The target is a bacterial coenzyme Q-binding protein COQ10 START domain-containing protein.

Target sequence: MRRVEIHAVIPSTSANHVFDTLSDFRHYAALVDTVVSVEMHRETGKEAESSWVVKFRNGLLKWTERDWFKREELKLEFEQIDGDFEEFTGAWHIEQQDSDVKVALIVDFDFGVPSLESIVNPVAARVLTDVTQQILIGLFSKDVQFNEAPLGAEVELSA

Starting minibinder: SKLEERFRERRRAYRKAWRKYFRSEAGLARAAEYAKVLRRYEELGASPEEYNAALDAVLDAINGLRGLFTPIAEDERELELLREEAQ

Predicted structure:
């Protein structure tokens, strides 16, 4: 199991605008070359299923997830239902702070092979961090500011 | 579609075999060898380009059972087969 956290501040916007923008995954593939495709299925106002194809070094990671759009909590949750991970769960957390919006993406993943964790987990954590930052920049432009978040070293220390 | 579901089932079977191997005694030894190779590159002061090439070679070897990542060329062939069967 590996946890990754990405923290950012989006200036001069509202939490509801950020929620709406992040909730529409259809735009992500046009923003980041690493996201090859995203398809949204069974979409309602409160949940969806989405299927993702993401570049991972010389290959692709593919999965389908269930997504929950919890507007009252300003939270976008997701969990893999089928795909290349053994476990993949996470959430976007959105909080208004005066005129700015603080966002955090917190993801837990596991490829189901402990013997390979020292090799594959750091690569996946970097891909996830890079993709997430590029998505935020693409959606909210130049004004997004990132905080340094703990990377895989903290997970390894706690193991 | 039914074709997409068949490809997903095949991927699930590959992932199961891949996980079974790398949880076995032989797979554990192989994983340790891969980690040692990468550590040696770091200890010898490999350039970022040299380290990333070694990392890609290790990831390609790990993926030889088609369990963790789909090679881009194989994915393109699966998509071609899907288009042909949809016609």

Every structure and binding outcome here was predicted by computer rather than measured.

Where the binder's third helix took two substitutions, Leu55 to Phe and Asp56 to Ile, predicted affinity fell sharply. Leu55 had rested against the target's Val123, and the larger Phe reached Ile119 as well. Ile56 still touched the target's Arg57 but could not keep the aspartate's salt bridge to it, and the binder shifted. Either the added bulk or the lost charge pair could have been responsible.

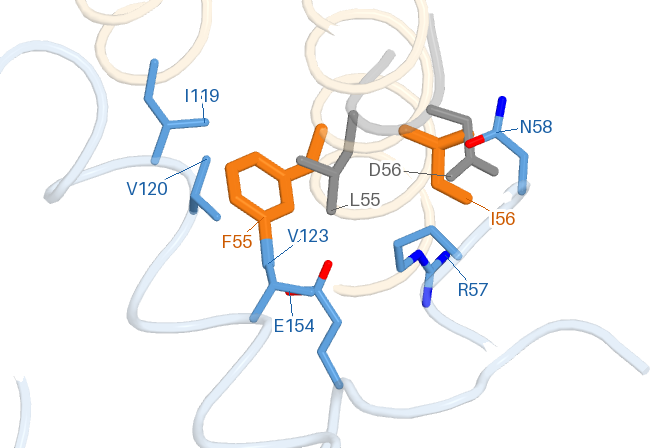
Leu55 to Phe and Asp56 to Ile, with old side chains gray, new ones orange, and target residues, including Arg57, Ile119 and Val123, blue. Dashes in these pictures mark polar contacts in a single prediction; a bond that most other predictions lack is treated as absent in the text.

Following Asp60 to Leu and Ile62 to Phe, the modelled complex was far less stable than the starting one. Leu60 gave up a glancing contact with the target's Asn58, while Phe62 lay against the target's Leu116 just as Ile62 had. These modest differences did not explain so large a drop.

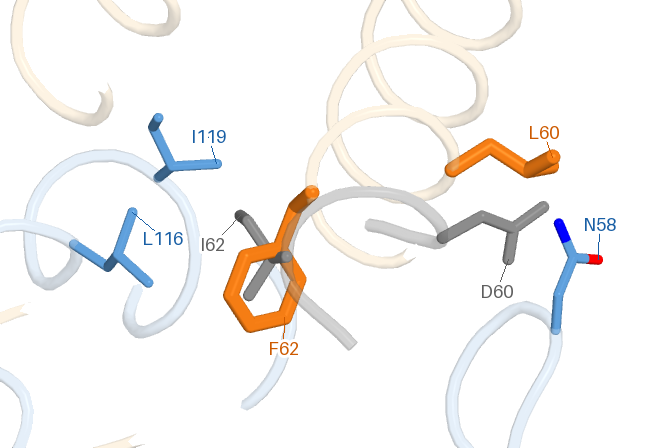
Ile62 to Phe and Asp60 to Leu, with the target's Asn58, Leu116 and Ile119.

Round three paired Leu28 to Pro with Leu38 to Ala, and the direction of predicted binding was steeply downward. These leucines in the second helix had touched the target's Ser115 and Ile119, respectively, and the variant could not be placed reliably. Proline may have disturbed the helix, and alanine may have been too short to cover Ile119.

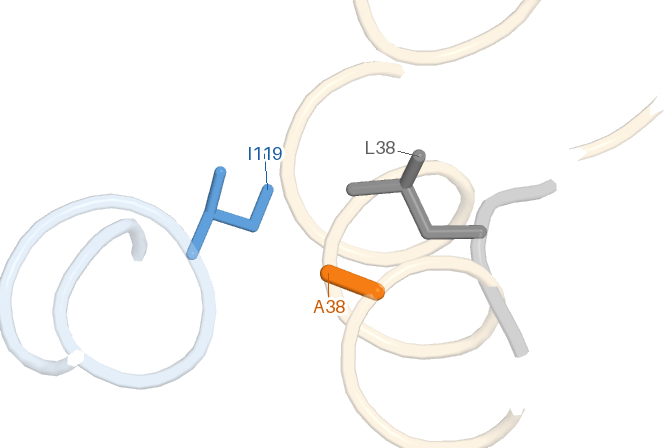
Leu38 to Ala, laid onto the earlier design's pose beside the target's Ile119.

Judged against the incumbent, still the starting design, Phe69 to Met with Asp75 to His improved predicted binding. In the binder's loop, Met69 kept contact with the target's Phe56 and traded Leu61 for Gly59. In the fourth helix, Asp75 had only grazed the target's Lys62, whereas His75 hydrogen-bonded to it and nestled against Val53, Leu60 and Lys62. The binder's Thr70 and Glu78 also engaged that lysine, and its Leu68 reached the target's Phe56. A closer fit along these target strands probably helped, though neither substitution could be credited alone. Both were carried forward.

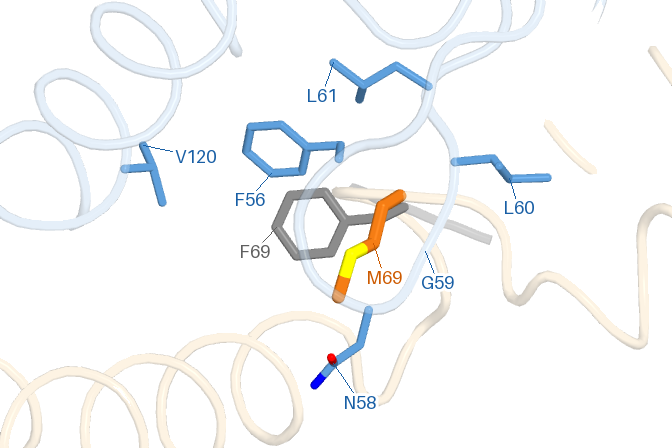
Phe69 to Met among target residues including Phe56, Gly59, Leu60 and Leu61.

Where Ala35 to Leu was made in the new incumbent, computed affinity plunged. The alanine, in the second helix, had sat against the target's Ile119, and with leucine no dependable bound arrangement emerged. The likely reason was space: a gap that suits a methyl group may not admit a larger side chain, however hydrophobic.

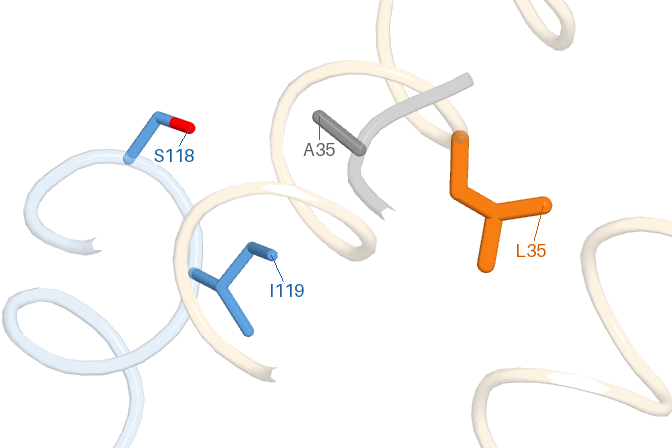
Ala35 to Leu, overlaid on the earlier pose with the target's Ser118 and Ile119.

Following Ala31 to His, one turn back along that helix, the complex was predicted to be much less stable. Histidine kept alanine's contacts with the target's Ser115 and Leu116 and even added a hydrogen bond to Ser115. However, the binder's Trp18, Arg19 and Val58 lost their packing against the target's Leu116, Val113 and Ile119, respectively. The ring seemed to have gained its bond by wedging neighboring surfaces apart.

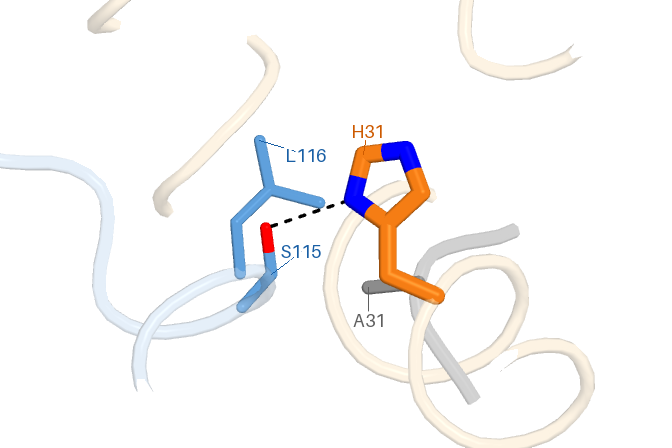
Ala31 to His beside the target's Ser115 and Leu116.

In round seven, Arg23 to Ile and Thr70 to Lys sent predicted binding sharply downward. Arg23 had formed a salt bridge with the target's Glu86 and a hydrogen bond to the backbone of its Gly112. Thr70 had bonded backbone to backbone with the target's Leu60 and leaned on its Lys62. The variant's placement was uncertain, but isoleucine cannot make arginine's polar contacts, and the new lysine may have been repelled by Lys62.

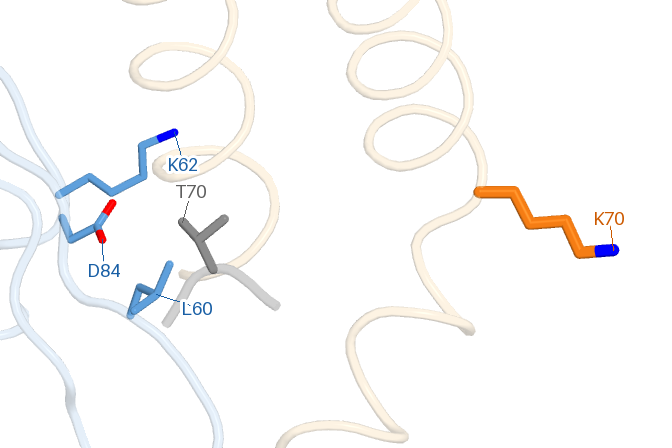
Thr70 to Lys, laid onto the earlier pose near the target's Leu60, Lys62 and Asp84.

Compared with the incumbent, Arg11 to Glu greatly diminished modelled binding. Arg11, in the first helix, had been close to the target's positively charged Lys62, so reversing its charge might have seemed helpful. Yet Glu11 only brushed that lysine, the binder moved, and its Ile62, Met69 and Thr70 lost contacts. Perhaps glutamate was unwelcome near the target's Asp84, which Arg11 had paired with in the starting design.

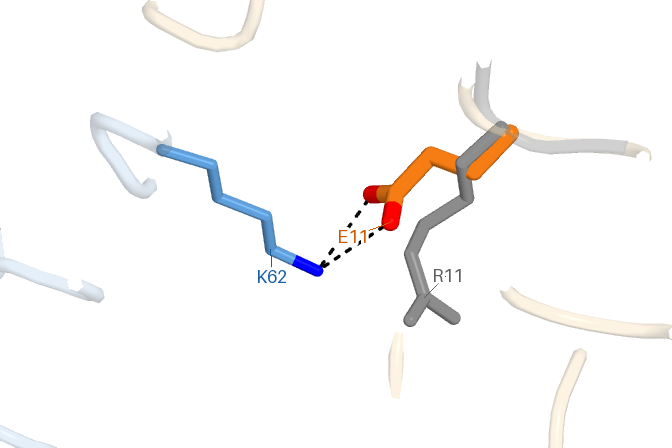
Arg11 to Glu near the target's Lys62, with the old binder laid onto the new pose.

Where Arg19 to Glu and Glu42 to Met were made together, expected affinity dropped steeply. Arg19 had lain across the target's Glu86, Gly112 and Val113 and hydrogen-bonded to the backbone of Phe111, while Glu42 had scarcely reached the target's Leu157. The variant had no trustworthy docked position. Suspicion fell mainly on Glu19, which would put a negative charge beside Glu86, although it was not tested alone.

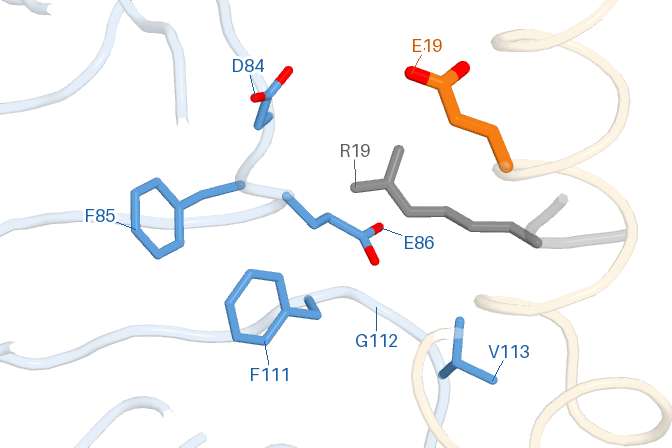
Arg19 to Glu, overlaid on the earlier pose with target residues including Asp84, Glu86, Phe111 and Val113.

Following Phe22 to Ile, the computed complex was far less stable. The ring, on the first helix, had covered the target's Val113 and Leu116, and the residue had made a backbone hydrogen bond to Ser115. Isoleucine held no lasting contact, and the binder shifted, loosening its Arg15 and Trp18. This patch appeared to need more reach and surface than isoleucine offered.

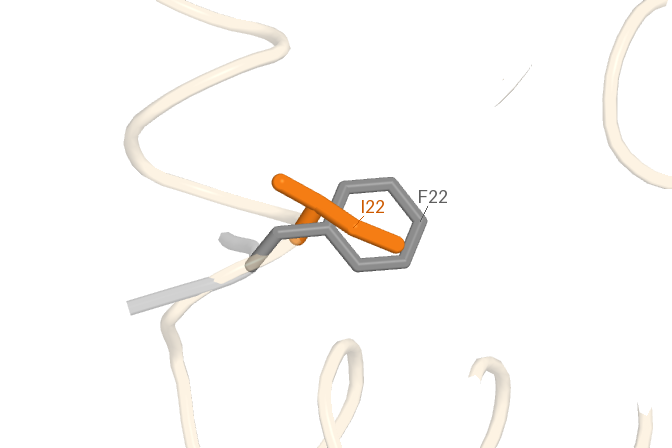
Phe22 to Ile, with the old binder laid onto the new pose and no target residue close enough to draw.

Round eleven combined Arg8 to Phe with Arg12 to Gly, and predicted binding went a long way down. Position 8 skimmed the target's Asp82 with either side chain, but glycine erased Arg12's salt bridge to that aspartate. The binder's Leu68 and Met69 also lost contacts. The missing bridge was a plausible cause, as was glycine's tendency to destabilize a helix.

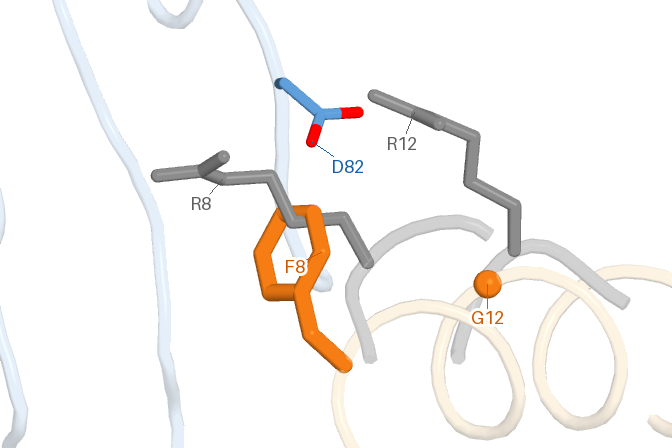
Arg8 to Phe and Arg12 to Gly with the target's Asp82.

Judged against the incumbent, Thr70 to Lys on its own gave much weaker predicted binding. Threonine's backbone bond to the target's Leu60 and its packing against Lys62 both vanished. The binder moved, and its neighboring Leu68 came away from the target's Phe56 and Phe111. This substitution was therefore damaging even without its partner from round seven, possibly because the loop needed a compact, neutral residue to seat against the strand.

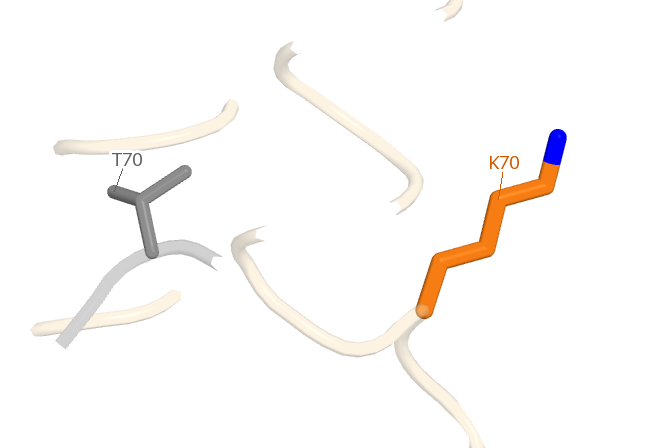
Thr70 to Lys, with the old binder overlaid on the new pose and no target residue within drawing distance.

Where Arg23 to His was joined by Thr70 to Asp, modelled affinity fell heavily. His23 touched the target's Pro114 in place of arginine's bonds to Glu86 and Gly112. Asp70 found no stable partner, despite a charge that might have suited the target's Lys62, and the binder's Leu68 again lost its packing. With both charges detaching at position 70, simple repulsion looked an incomplete explanation, though His23 may have shared the blame here.

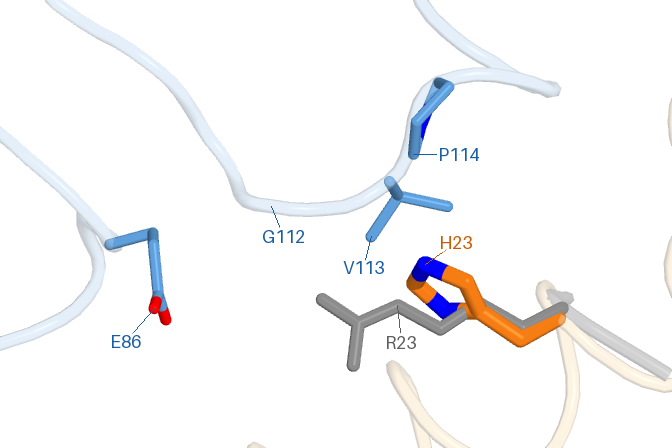
Arg23 to His with the target's Glu86, Gly112, Val113 and Pro114.

Following Arg12 to Lys and Glu42 to Leu, the predicted complex was much less stable. Position 42 remained at the fringe, next to the target's Leu157. Lys12 kept the positive charge but not the salt bridge to the target's Asp82, and as the pose changed, the binder's Arg15 lost its own bridge there. Arginine's reach and forked tip may have mattered beyond charge, although an effect of Leu42 could not be excluded.

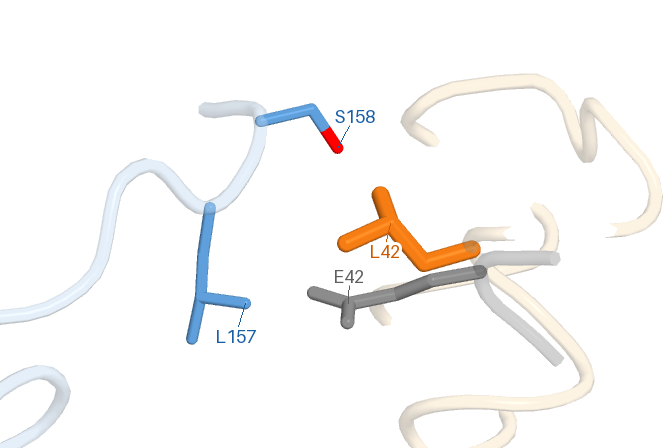
Glu42 to Leu near the target's Leu157 and Ser158.

For Leu59 to Val, in round fifteen, the direction of computed binding was sharply downward. This third-helix residue kept its contacts with the target's Arg57 and Val123 and added Phe56. Elsewhere, though, the binder's Arg23 lost its salt bridge to the target's Glu86, and its Ala31 and Thr70 lost packing. Valine is shorter and less comfortable in helices, so it may have altered how the binder sat.

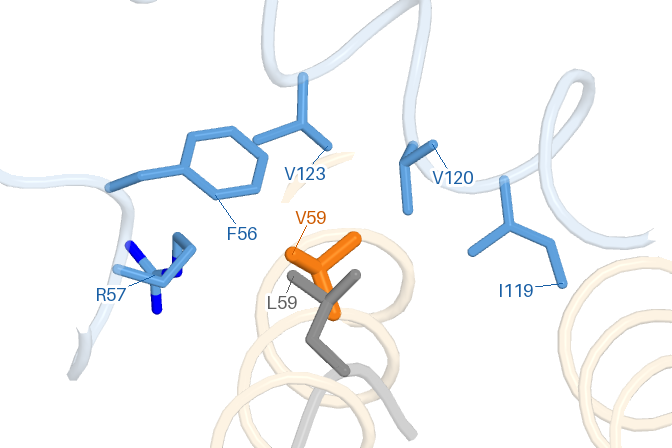
Leu59 to Val among target residues including Phe56, Arg57 and Val123.

Set against the incumbent, Leu28 to Lys conferred better predicted binding. Both side chains rested on the target's Ser115, and no other contact changed, so the contacts did not explain the gain. Lysine may simply have suited a partly exposed spot beside a polar residue, while preserving the helix as proline probably had not. This variant became the incumbent.

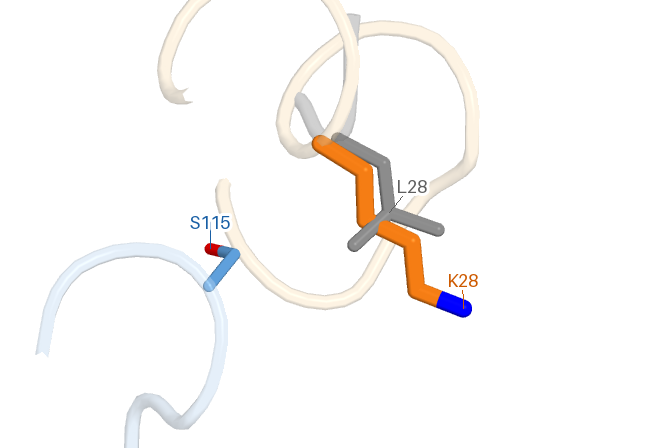
Leu28 to Lys beside the target's Ser115.

Where His75 to Trp was made, expected affinity declined. Tryptophan still covered the target's Val53, Leu60 and Lys62, but histidine's hydrogen bond to Lys62 was gone. Histidine has a ring nitrogen that can accept such a bond and tryptophan does not, which suggested that this site valued polar pairing as well as packing.

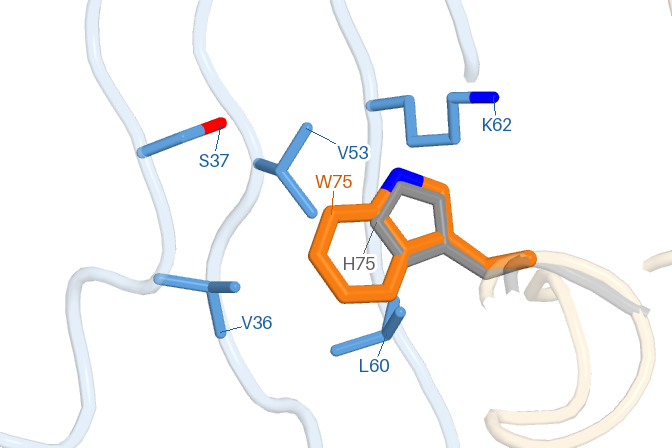
His75 to Trp with target residues including Val53, Leu60 and Lys62.

Following Met69 to Arg, the modelled complex was far less stable. Methionine had fitted against the target's Phe56 and Gly59, whereas arginine made no consistent contact. The binder's Leu68 also left the target's Phe56 and Phe111, and its Asp60 lost a hydrogen bond to the target's Asn58. New contacts from the binder's Arg11 did not compensate. A charged group was probably a poor match for this largely nonpolar patch.

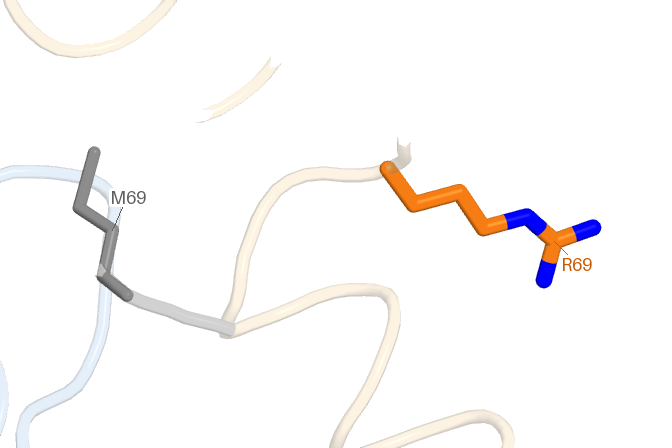
Met69 to Arg, with the old binder laid onto the new pose and no target residue near enough to show.

The best design overall carried Leu28 to Lys, Phe69 to Met and Asp75 to His. It was predicted to bind far better than the starting design, with a confidently modelled interface.

Final sequence: SKLEERFRERRRAYRKAWRKYFRSEAGKARAAEYAKVLRRYEELGASPEEYNAALDAVLDAINGLRGLMTPIAEHERELELLREEAQ

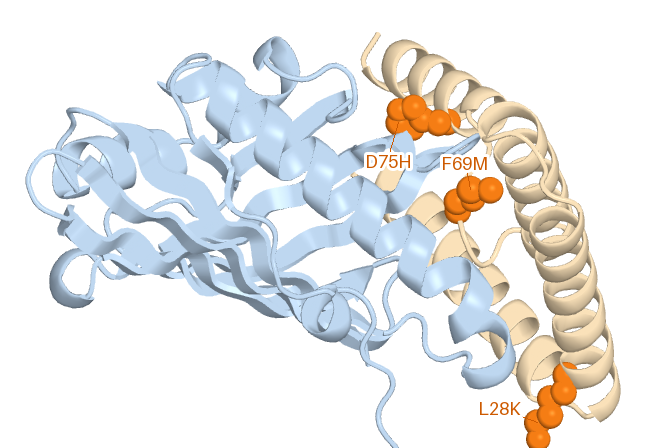
The whole final complex, with the target pale blue, the binder pale orange, and side chains that differ from the start as orange spheres.

The predictions favored a binder whose first helix presented arginines at 11, 12, 15, 19 and 23 to the target's acidic Asp82, Asp84 and Glu86 and the nearby backbone. Alongside them, the aromatic Trp18 and Phe22 covered the target's Val113 and Leu116. The target's helix from Ser115 to Val123 was best met by small alanines at binder positions 31 and 35, aliphatic side chains at 38, 55, 58, 59 and 62, and lysine at 28.

Around the target's strands, the preferred binder placed hydrophobic Leu68 and Met69 against the target's Phe56, and neutral Thr70 along the backbone of the target's Leu60. Its His75 and Glu78 offered a hydrogen bond and a salt bridge to the target's Lys62, while its Asp56 and Asp60 paired with the target's Arg57 and Asn58.

Single substitutions argued against bulk at binder positions 31 and 35, positive charge at 69 and 70, glutamate at 11, smaller branched residues at 22 and 59, and tryptophan at 75. Paired substitutions warned, less specifically, against replacing the other interface arginines or putting proline or glycine in the helices. An extra local contact was not favored when it came at the expense of established ones elsewhere.